# Editing a nanobody against an addiction module antidote protein

The starting design is a 125-residue nanobody set against a helix and a strand of its target, an addiction module antidote protein from Pseudomonadota. Every structure and binding outcome here comes from a computer model, with nothing measured in the lab.

Target sequence: MSQVLEDGDNDELIRSLGHIAKAKGMAVVAKDSGLGRESLYKALSPGSQPRFETITKVINALGLKISIHT

Starting nanobody: QVQLVESGGGVVQPGRSLRLSCAASGSIFNSLSVGWYRQAPGKQRELVASIHSIDGRINYADSVKGRFTISRDNSKNTMYLQMNSLKPEDTAVYYCYALLLERAPSGPRYLSFYWGQGTQVTVSS

Folding the sequences together gives this model.
């Protein structure tokens, strides 16, 4: 987790979160995450570099936990 | 539980080809994303290629487009990276990954990253 998230290339995580959020509904996810709707779309854009805190809010709003296995 | 094992790395001359394999010990059928990252000495780990299960989209880093091809064989639970026209800049440890959306029997859903241990690719004259 820390290596992938802290080293900056989170495109695959962000892209996957975008698919899940779209399926649940972007308005619902914005409400549940406490993000503005514009902020949510920006954070989930490919190539964005959202803060770890923002990523965590989206993950929690989706009812997900993260695990890393090596 | 899934374990990923890369193979196929080695030392080759510029212009040559290598094919990497990534064998999974468990099913990656429900993966959101599978693919390859690489890390060169002193650099950040970067995405090389990915396959997304939901829409079937394949993404490549700009530096490898037209030279590398990612594929998967679900019957063998294996994915591949065909690397053609190799350059010294492709020298790195290559890691396969699988990103799964997993559900415990009576618990929350997990966004689970599974990583291989890496295989070295060295392109040198």
């Amino acid at each position: 987790m820390s290596q992938v998230l802290e080293d900056g290339d989170n495109d695959e995580l962000i892209r996957s979160l975008g698919h899940i959020a779209k399926a649940k509904g972007m308005a619902v996810v914005a409400k549940d995450s406490g993000l503005g709707r514009e902020s949510l779309y920006k954070a989930l854009s490919p190539g964005s570099q959202p803060r770890f805190e923002t990523i965590t809010k989206v993950i929690n709003a989706l009812g997900l936990k993260i695990s890393i296995h090596t | 539980q899934v374990q990923l094992v890369e193979s196929g790395g080695g030392v080759v001359q510029p212009g040559r080809s290598l094919r990497l394999s990534c064998a999974a010990s468990g099913s990656i059928f429900n993966s959101l994303s599978v693919g390859w990252y690489r890390q060169a000495p002193g650099k950040q780990r970067e995405l090389v290629a990915s396959i997304h299960s939901i829409d079937g989209r394949i993404n490549y880093a700009d530096s490898v487009k037209g030279r590398f091809t990612i594929s998967r064989d679900n019957s063998k639970n294996t994915m591949y990276l065909q690397m053609n026209s190799l350059k010294p800049e492709d020298t790195a440890v290559y890691y396969c990954y699988a990103l799964l959306l997993e559900r415990a029997p009576s618990g929350p859903r997990y966004l689970s990253f599974y990583w291989g241990q890496g295989t070295q690719v060295t392109v040198s004259s």

Residues are numbered sequentially along each chain, without an antibody numbering scheme. The nanobody's CDR3 runs alongside the target's strand, where the backbones of binder residues 109, 111, 113 and 115 hydrogen-bond to Lys65, Ser67 and His69. CDR1, CDR2 and nearby framework residues face the helix carrying the target's Glu12, Arg15, Ser16 and His19.

Each candidate is made from, and compared with, the best design so far, called the template. Edits always refer to the nanobody.

## Pro108Gln

What does glutamine do in place of this CDR3 proline? Predicted affinity rises. Proline packs against the target's Lys65 but cannot donate a hydrogen bond. Glutamine keeps the packing and bonds to the backbone of the target's Gly63, which probably secures this end of the paired strands. This candidate becomes the template.

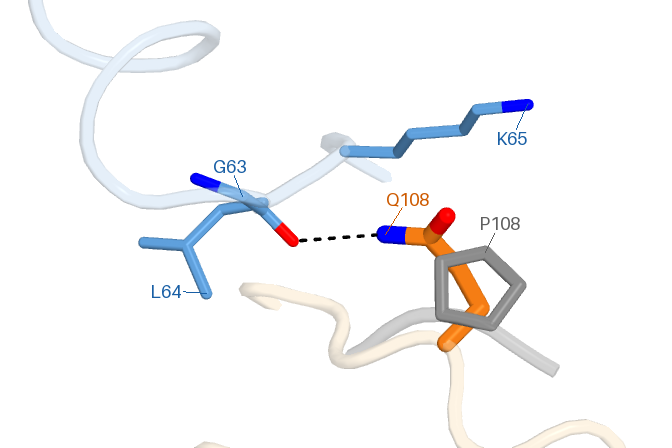
Pro108Gln near the target's Gly63, Leu64 and Lys65, with the old side chain gray, the new one orange and target residues blue. These views use one predicted model apiece and draw its polar contacts as dashes; some don't hold up in repeat predictions, and the text doesn't count them.

## Tyr110Asp

How does aspartate compare with tyrosine beside the target's Lys65? Predicted binding is reduced. The CDR3 tyrosine lies against that lysine, whereas aspartate only grazes it and forms no salt bridge. The binder's Ser112 also loses its hydrogen bond to the target's Ser67. A broad surface seems more useful here than an opposite charge.

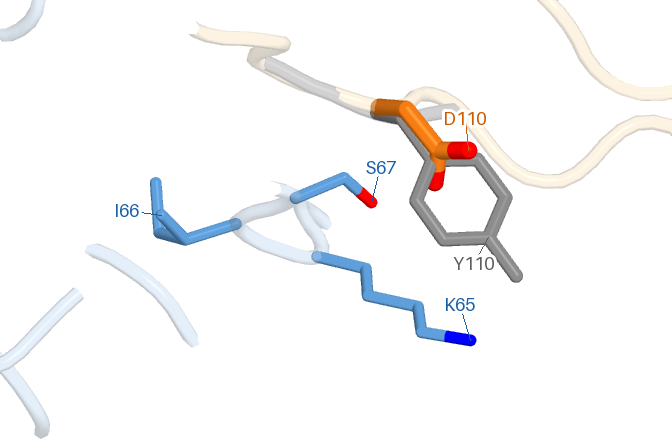
Tyr110Asp with the target's Lys65, Ile66 and Ser67.

## Ser53Thr, Gln108Pro and Phe113Tyr

What happens when one CDR2 edit joins two in CDR3? Predicted affinity is lower. Position 53 has no lasting target contact either way, and Tyr113 keeps the backbone pairing while adding contact with the target's Leu13. Restoring proline removes the bond to the target's Gly63, and the binder's Arg109 loses its bond to the target's Leu62 backbone. The reversal is the likeliest cause, given the earlier comparison at 108.

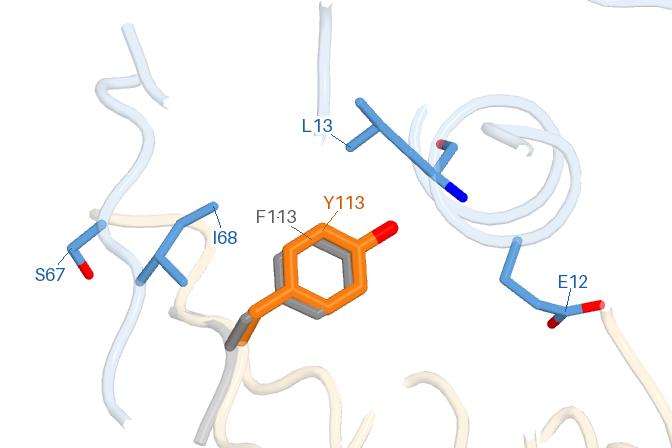
Phe113Tyr with the target's Glu12, Leu13, Ser67 and Ile68.

## Ser112Tyr

And a ring in place of a CDR3 serine? The edit is predicted to impair binding. Serine hydrogen-bonds to the target's Ser67, while tyrosine merely rests against it. The binder's Leu111 gains packing with the target's Ile66, apparently too little to replace that short polar link.

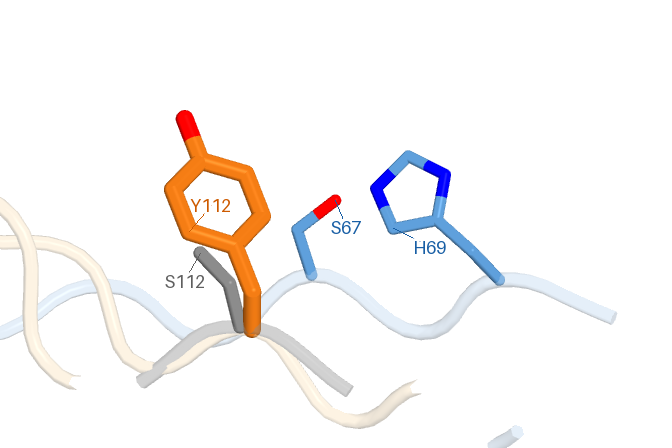
Ser112Tyr with the target's Ser67 and His69.

## His52Asn, Arg57Tyr and Phe113Tyr

How does the template take two CDR2 edits and a CDR3 tyrosine? Predicted binding is improved. His52 hydrogen-bonds to the target's Glu12 and Arg15, and asparagine bonds to Glu12 and Ser16 instead. Arg57 has no stable contact, but tyrosine packs against the target's Arg15 and removes a positive charge from its vicinity. The binder's Asp55 also engages the target's His19.

Tyr113 makes the same contacts as phenylalanine, so the gain plausibly comes from CDR2, though no edit is isolated. All three carry forward.

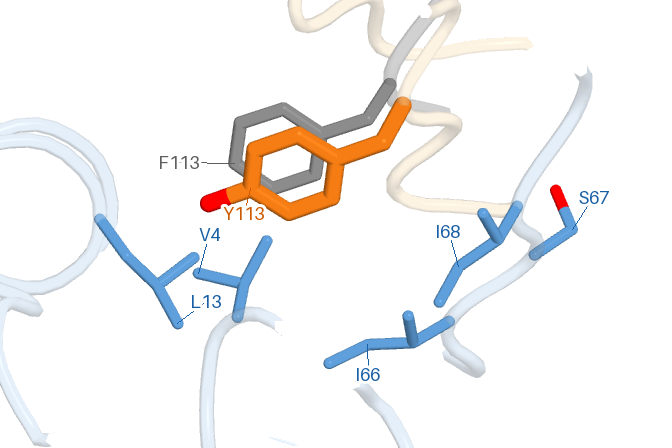
Phe113Tyr with the target's Val4, Leu13, Ile66, Ser67 and Ile68.

## Ser33Asn and Ser106Gly

What about asparagine in CDR1 with glycine in CDR3? Predicted binding is unchanged. Ser33 hardly reaches the helix, while asparagine hydrogen-bonds to the target's Ser16 and the backbone of Glu12. However, the binder's Asn52 loses its own bond to Glu12, so the effects may cancel. Position 106 stays clear of the target, and the template stands.

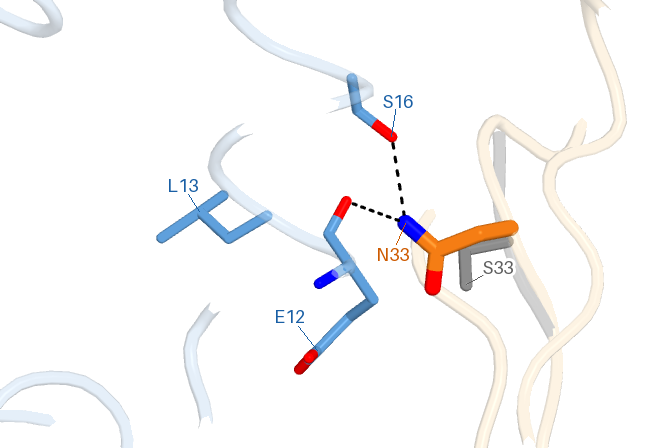
Ser33Asn with the target's Glu12, Leu13 and Ser16.

## Asp55Thr

What follows from a neutral side chain at this CDR2 position? Predicted affinity falls. Aspartate forms a salt bridge with the target's Arg15 and a hydrogen bond with His19. Threonine still touches His19 but makes neither polar link, and the binder's Asn52 lets go of the target's Ser16. This basic patch appears to want an acid.

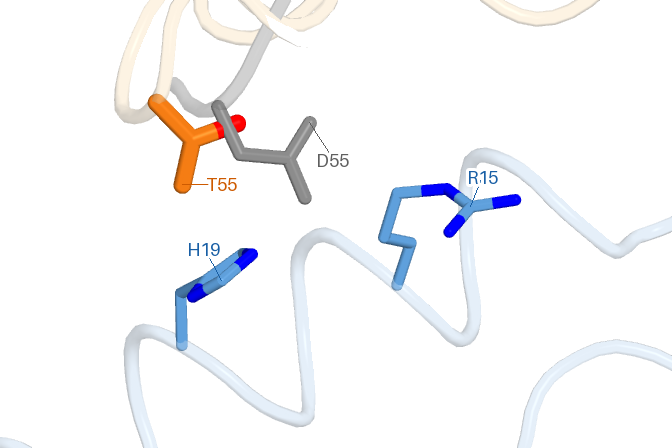
Asp55Thr with the target's Arg15 and His19.

## Ser33Asn and Tyr97Glu

How does the CDR1 asparagine fare with glutamate at the base of CDR3? Predicted affinity is higher. Asn33 packs against the target's Glu12, which Ser33 and Tyr97 only brush, and Glu97 has no persistent target contact. The binder's Leu47 and Asn59 pick up contacts with Glu12, while its Asn52 loses hydrogen bonds to the helix.

Removing the ring may let the helix settle differently, but the contacts give no clear explanation, and Tyr97Glu is not tested alone. Both edits join the template.

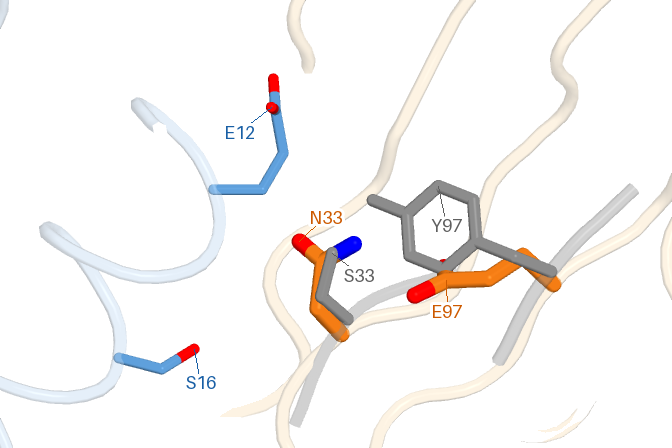
Ser33Asn and Tyr97Glu with the target's Glu12 and Ser16.

## Ser50Leu and Asp55Gln

What do leucine and glutamine bring to CDR2? Predicted affinity falls sharply. Leu50 touches the target's Glu12 as serine does, but the binder's Leu32, Asn33 and Leu47 lose their packing on the helix, suggesting crowding. Gln55 gives up the salt bridge to the target's Arg15 and the hold on His19. Either edit could contribute.

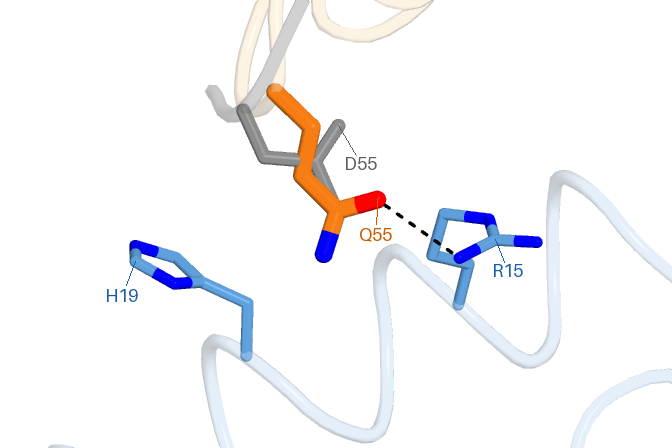
Asp55Gln with the target's Arg15 and His19.

## Ser50Tyr, Tyr110Pro and Tyr114Trp

What if both contact regions change together? Predicted binding is greatly reduced. The model cannot place this candidate reliably, so its contacts are unknown. In the template, these positions meet the target's Glu12, Lys65 and His69, respectively. Tyrosine could crowd Glu12 and proline could distort the CDR3 strand, but both ideas are conjecture.

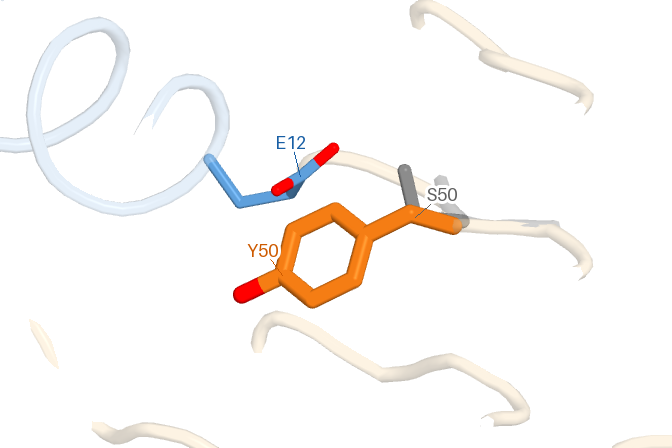
Ser50Tyr near the target's Glu12, with the candidate laid onto the template's pose.

## Asn52Lys, Leu101Gln and Tyr114Met

How does a CDR2 lysine do alongside two CDR3 edits? Predicted affinity is much lower. Asn52 packs against the target's Arg15. Lysine adds a salt bridge to Glu12 but puts a positive charge beside that arginine, and the binder's Asp55 loses its polar links to Arg15 and His19.

Position 101 remains marginal, and Met114 keeps tyrosine's contact with the target's His69. Disruption around Arg15 is therefore a reasonable suspect, though unproven.

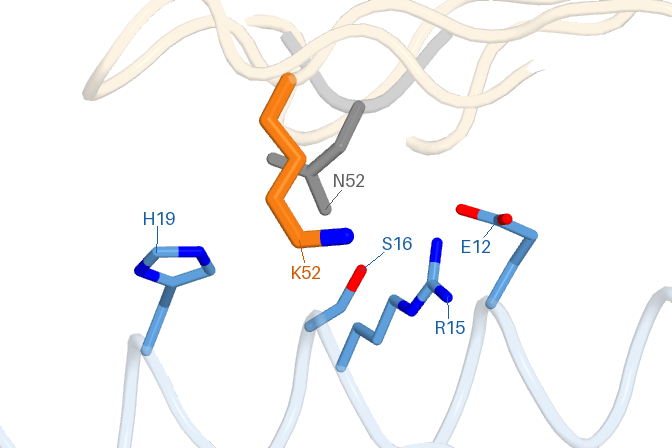
Asn52Lys with the target's Glu12, Arg15, Ser16 and His19.

## Phe29Ser

What does trimming a CDR1 aromatic do? Predicted affinity holds about level. Neither phenylalanine nor serine keeps a contact with the target, so the interface has little to gain or lose. The template keeps Phe29.

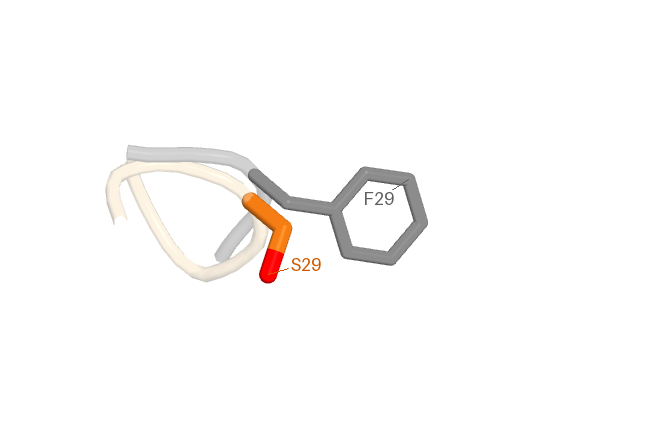
Phe29Ser, with no target residue near enough to draw.

## Ser50Arg and Tyr57Ala

What comes of arginine and alanine in CDR2? The pair is predicted to impair binding severely. Arg50 turns serine's simple contact with the target's Glu12 into a salt bridge, but the binder's Leu47 loses touch with that glutamate. Alanine removes the ring lying against the target's Arg15. Crowding and lost packing may together outweigh the new charge pair.

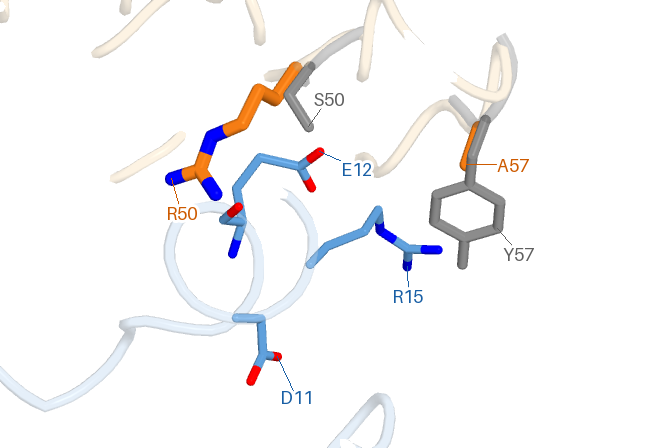
Ser50Arg and Tyr57Ala with the target's Asp11, Glu12 and Arg15.

## Asn30Ser and Ala104Gly

What about smaller residues in CDR1 and CDR3? Predicted binding is essentially unchanged. Neither position settles against the target before or after, which fits the result. Neither edit is kept.

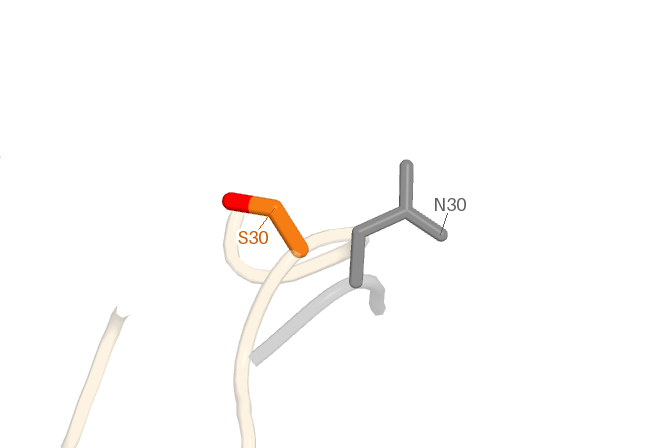
Asn30Ser, with no target residue in drawing range.

## Leu99Phe, Leu111Ala and Phe113's successor, Tyr113Leu

What happens when CDR3's hydrophobic side chains are resized? Predicted affinity falls steeply, and the model finds no trustworthy arrangement for the complex. In the template, Leu111 packs against the target's Leu64 and Ile66, and Tyr113 against Val4, Ile66 and Ile68. Shrinking both probably hollows out this nonpolar contact. Leu99 only skims the target's Leu13 and Ser16, but a bulkier ring there could also interfere.

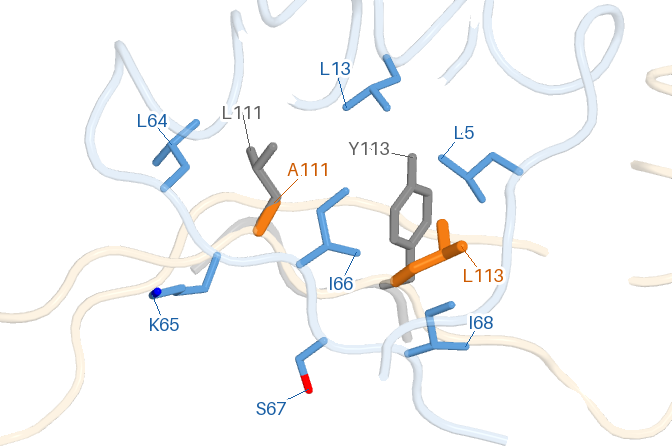
Leu111Ala and Tyr113Leu with the target's Leu5, Leu13 and strand residues Lys65 to Ile68.

## Ser106Gly

How does this CDR3 glycine behave alone? Predicted affinity stays about the same. Position 106 has no regular target contact with either residue, and any added flexibility seems unimportant. Serine stays.

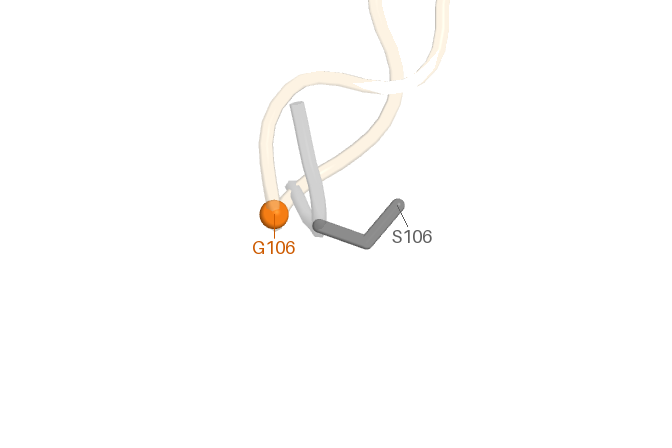
Ser106Gly, with no target residue close enough to show.

## Ile28Thr

And a more polar residue in CDR1? Predicted binding is effectively unchanged. Threonine adds a hydroxyl, but like isoleucine it finds no lasting partner on the target. The template remains as it is.

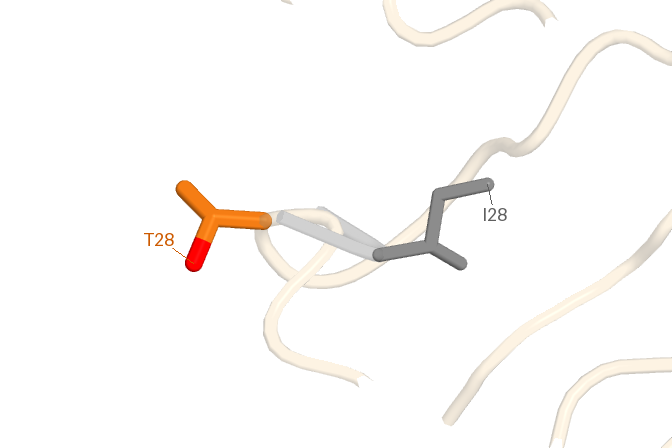
Ile28Thr, with the template laid onto the new pose and no target residue near enough to draw.

## Ala104Gly

What does removing this CDR3 methyl group do by itself? Predicted affinity neither rises nor falls appreciably. Both residues stay off the target, as they do in the earlier pairing with Asn30Ser. Alanine is retained.

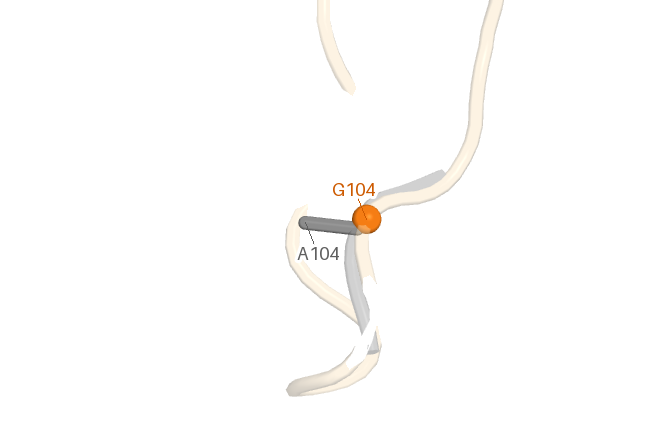
Ala104Gly, with no target residue in range.

## Asn52Tyr and Ile54Thr

How does CDR2 respond to one larger and one more polar side chain? Predicted binding is reduced. Position 52 still packs against the target's Arg15, and position 54 against His19. Nearby, though, the binder's Asp55 loses His19, its Leu47 loses the target's Glu12, and its Glu97 comes close to that like-charged glutamate. The ring may shift the helix, although the two edits cannot be separated.

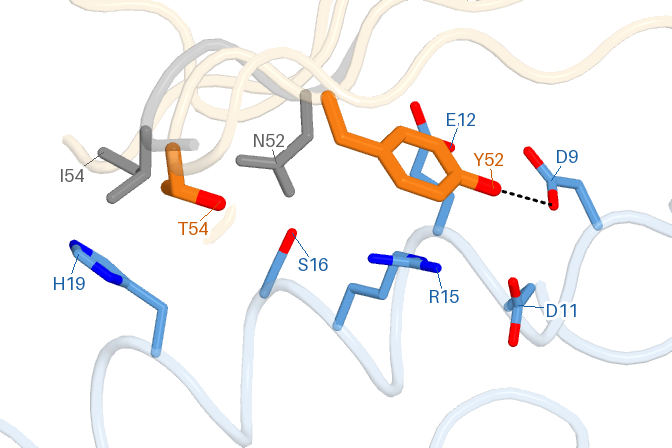
Asn52Tyr and Ile54Thr with the target's Glu12, Arg15, Ser16 and His19.

## The resulting design

The best design carries Ser33Asn, His52Asn, Arg57Tyr, Tyr97Glu, Pro108Gln and Phe113Tyr. Its predicted affinity is much higher than the starting design's, and the model is confident about its interface.

Final nanobody: QVQLVESGGGVVQPGRSLRLSCAASGSIFNSLNVGWYRQAPGKQRELVASINSIDGYINYADSVKGRFTISRDNSKNTMYLQMNSLKPEDTAVYYCEALLLERAPSGQRYLSYYWGQGTQVTVSS

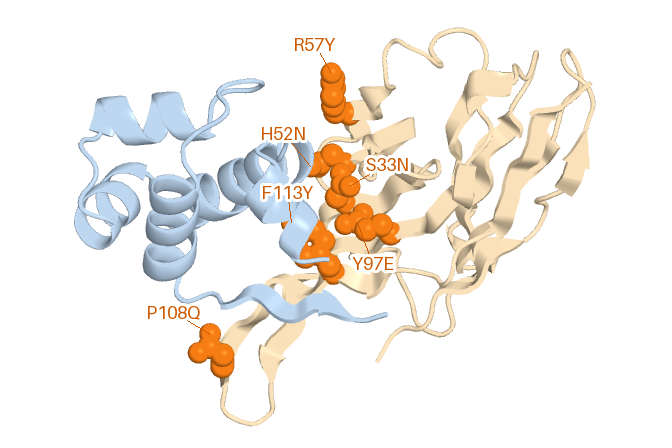
The whole final complex, with the target pale blue, the binder pale orange and side chains that differ from the start as orange spheres.

## What this target wants

Along the target's strand, the predictions favor a CDR3 that pairs backbone to backbone and covers Leu64, Ile66 and Ile68 with large nonpolar side chains, here Leu111 and Tyr113. Single edits support glutamine at binder position 108 to reach the target's Gly63, a ring at 110 against Lys65, and a small hydroxyl at 112 for Ser67.

On the helix, they favor an acid at binder position 55 for the target's Arg15 and His19. Combined edits also point, less firmly, to an aromatic at 57 against Arg15 and to compact, neutral residues at 50 and 52. Binder positions 28, 29, 30, 104 and 106 make little predicted difference with the substitutions tried.

The predictions argue against proline at 108, shrinking 111 and 113 together, and adding bulk near the target's Glu12. Candidates that gain a salt bridge to that glutamate while losing their hold on Arg15 have much lower predicted affinity.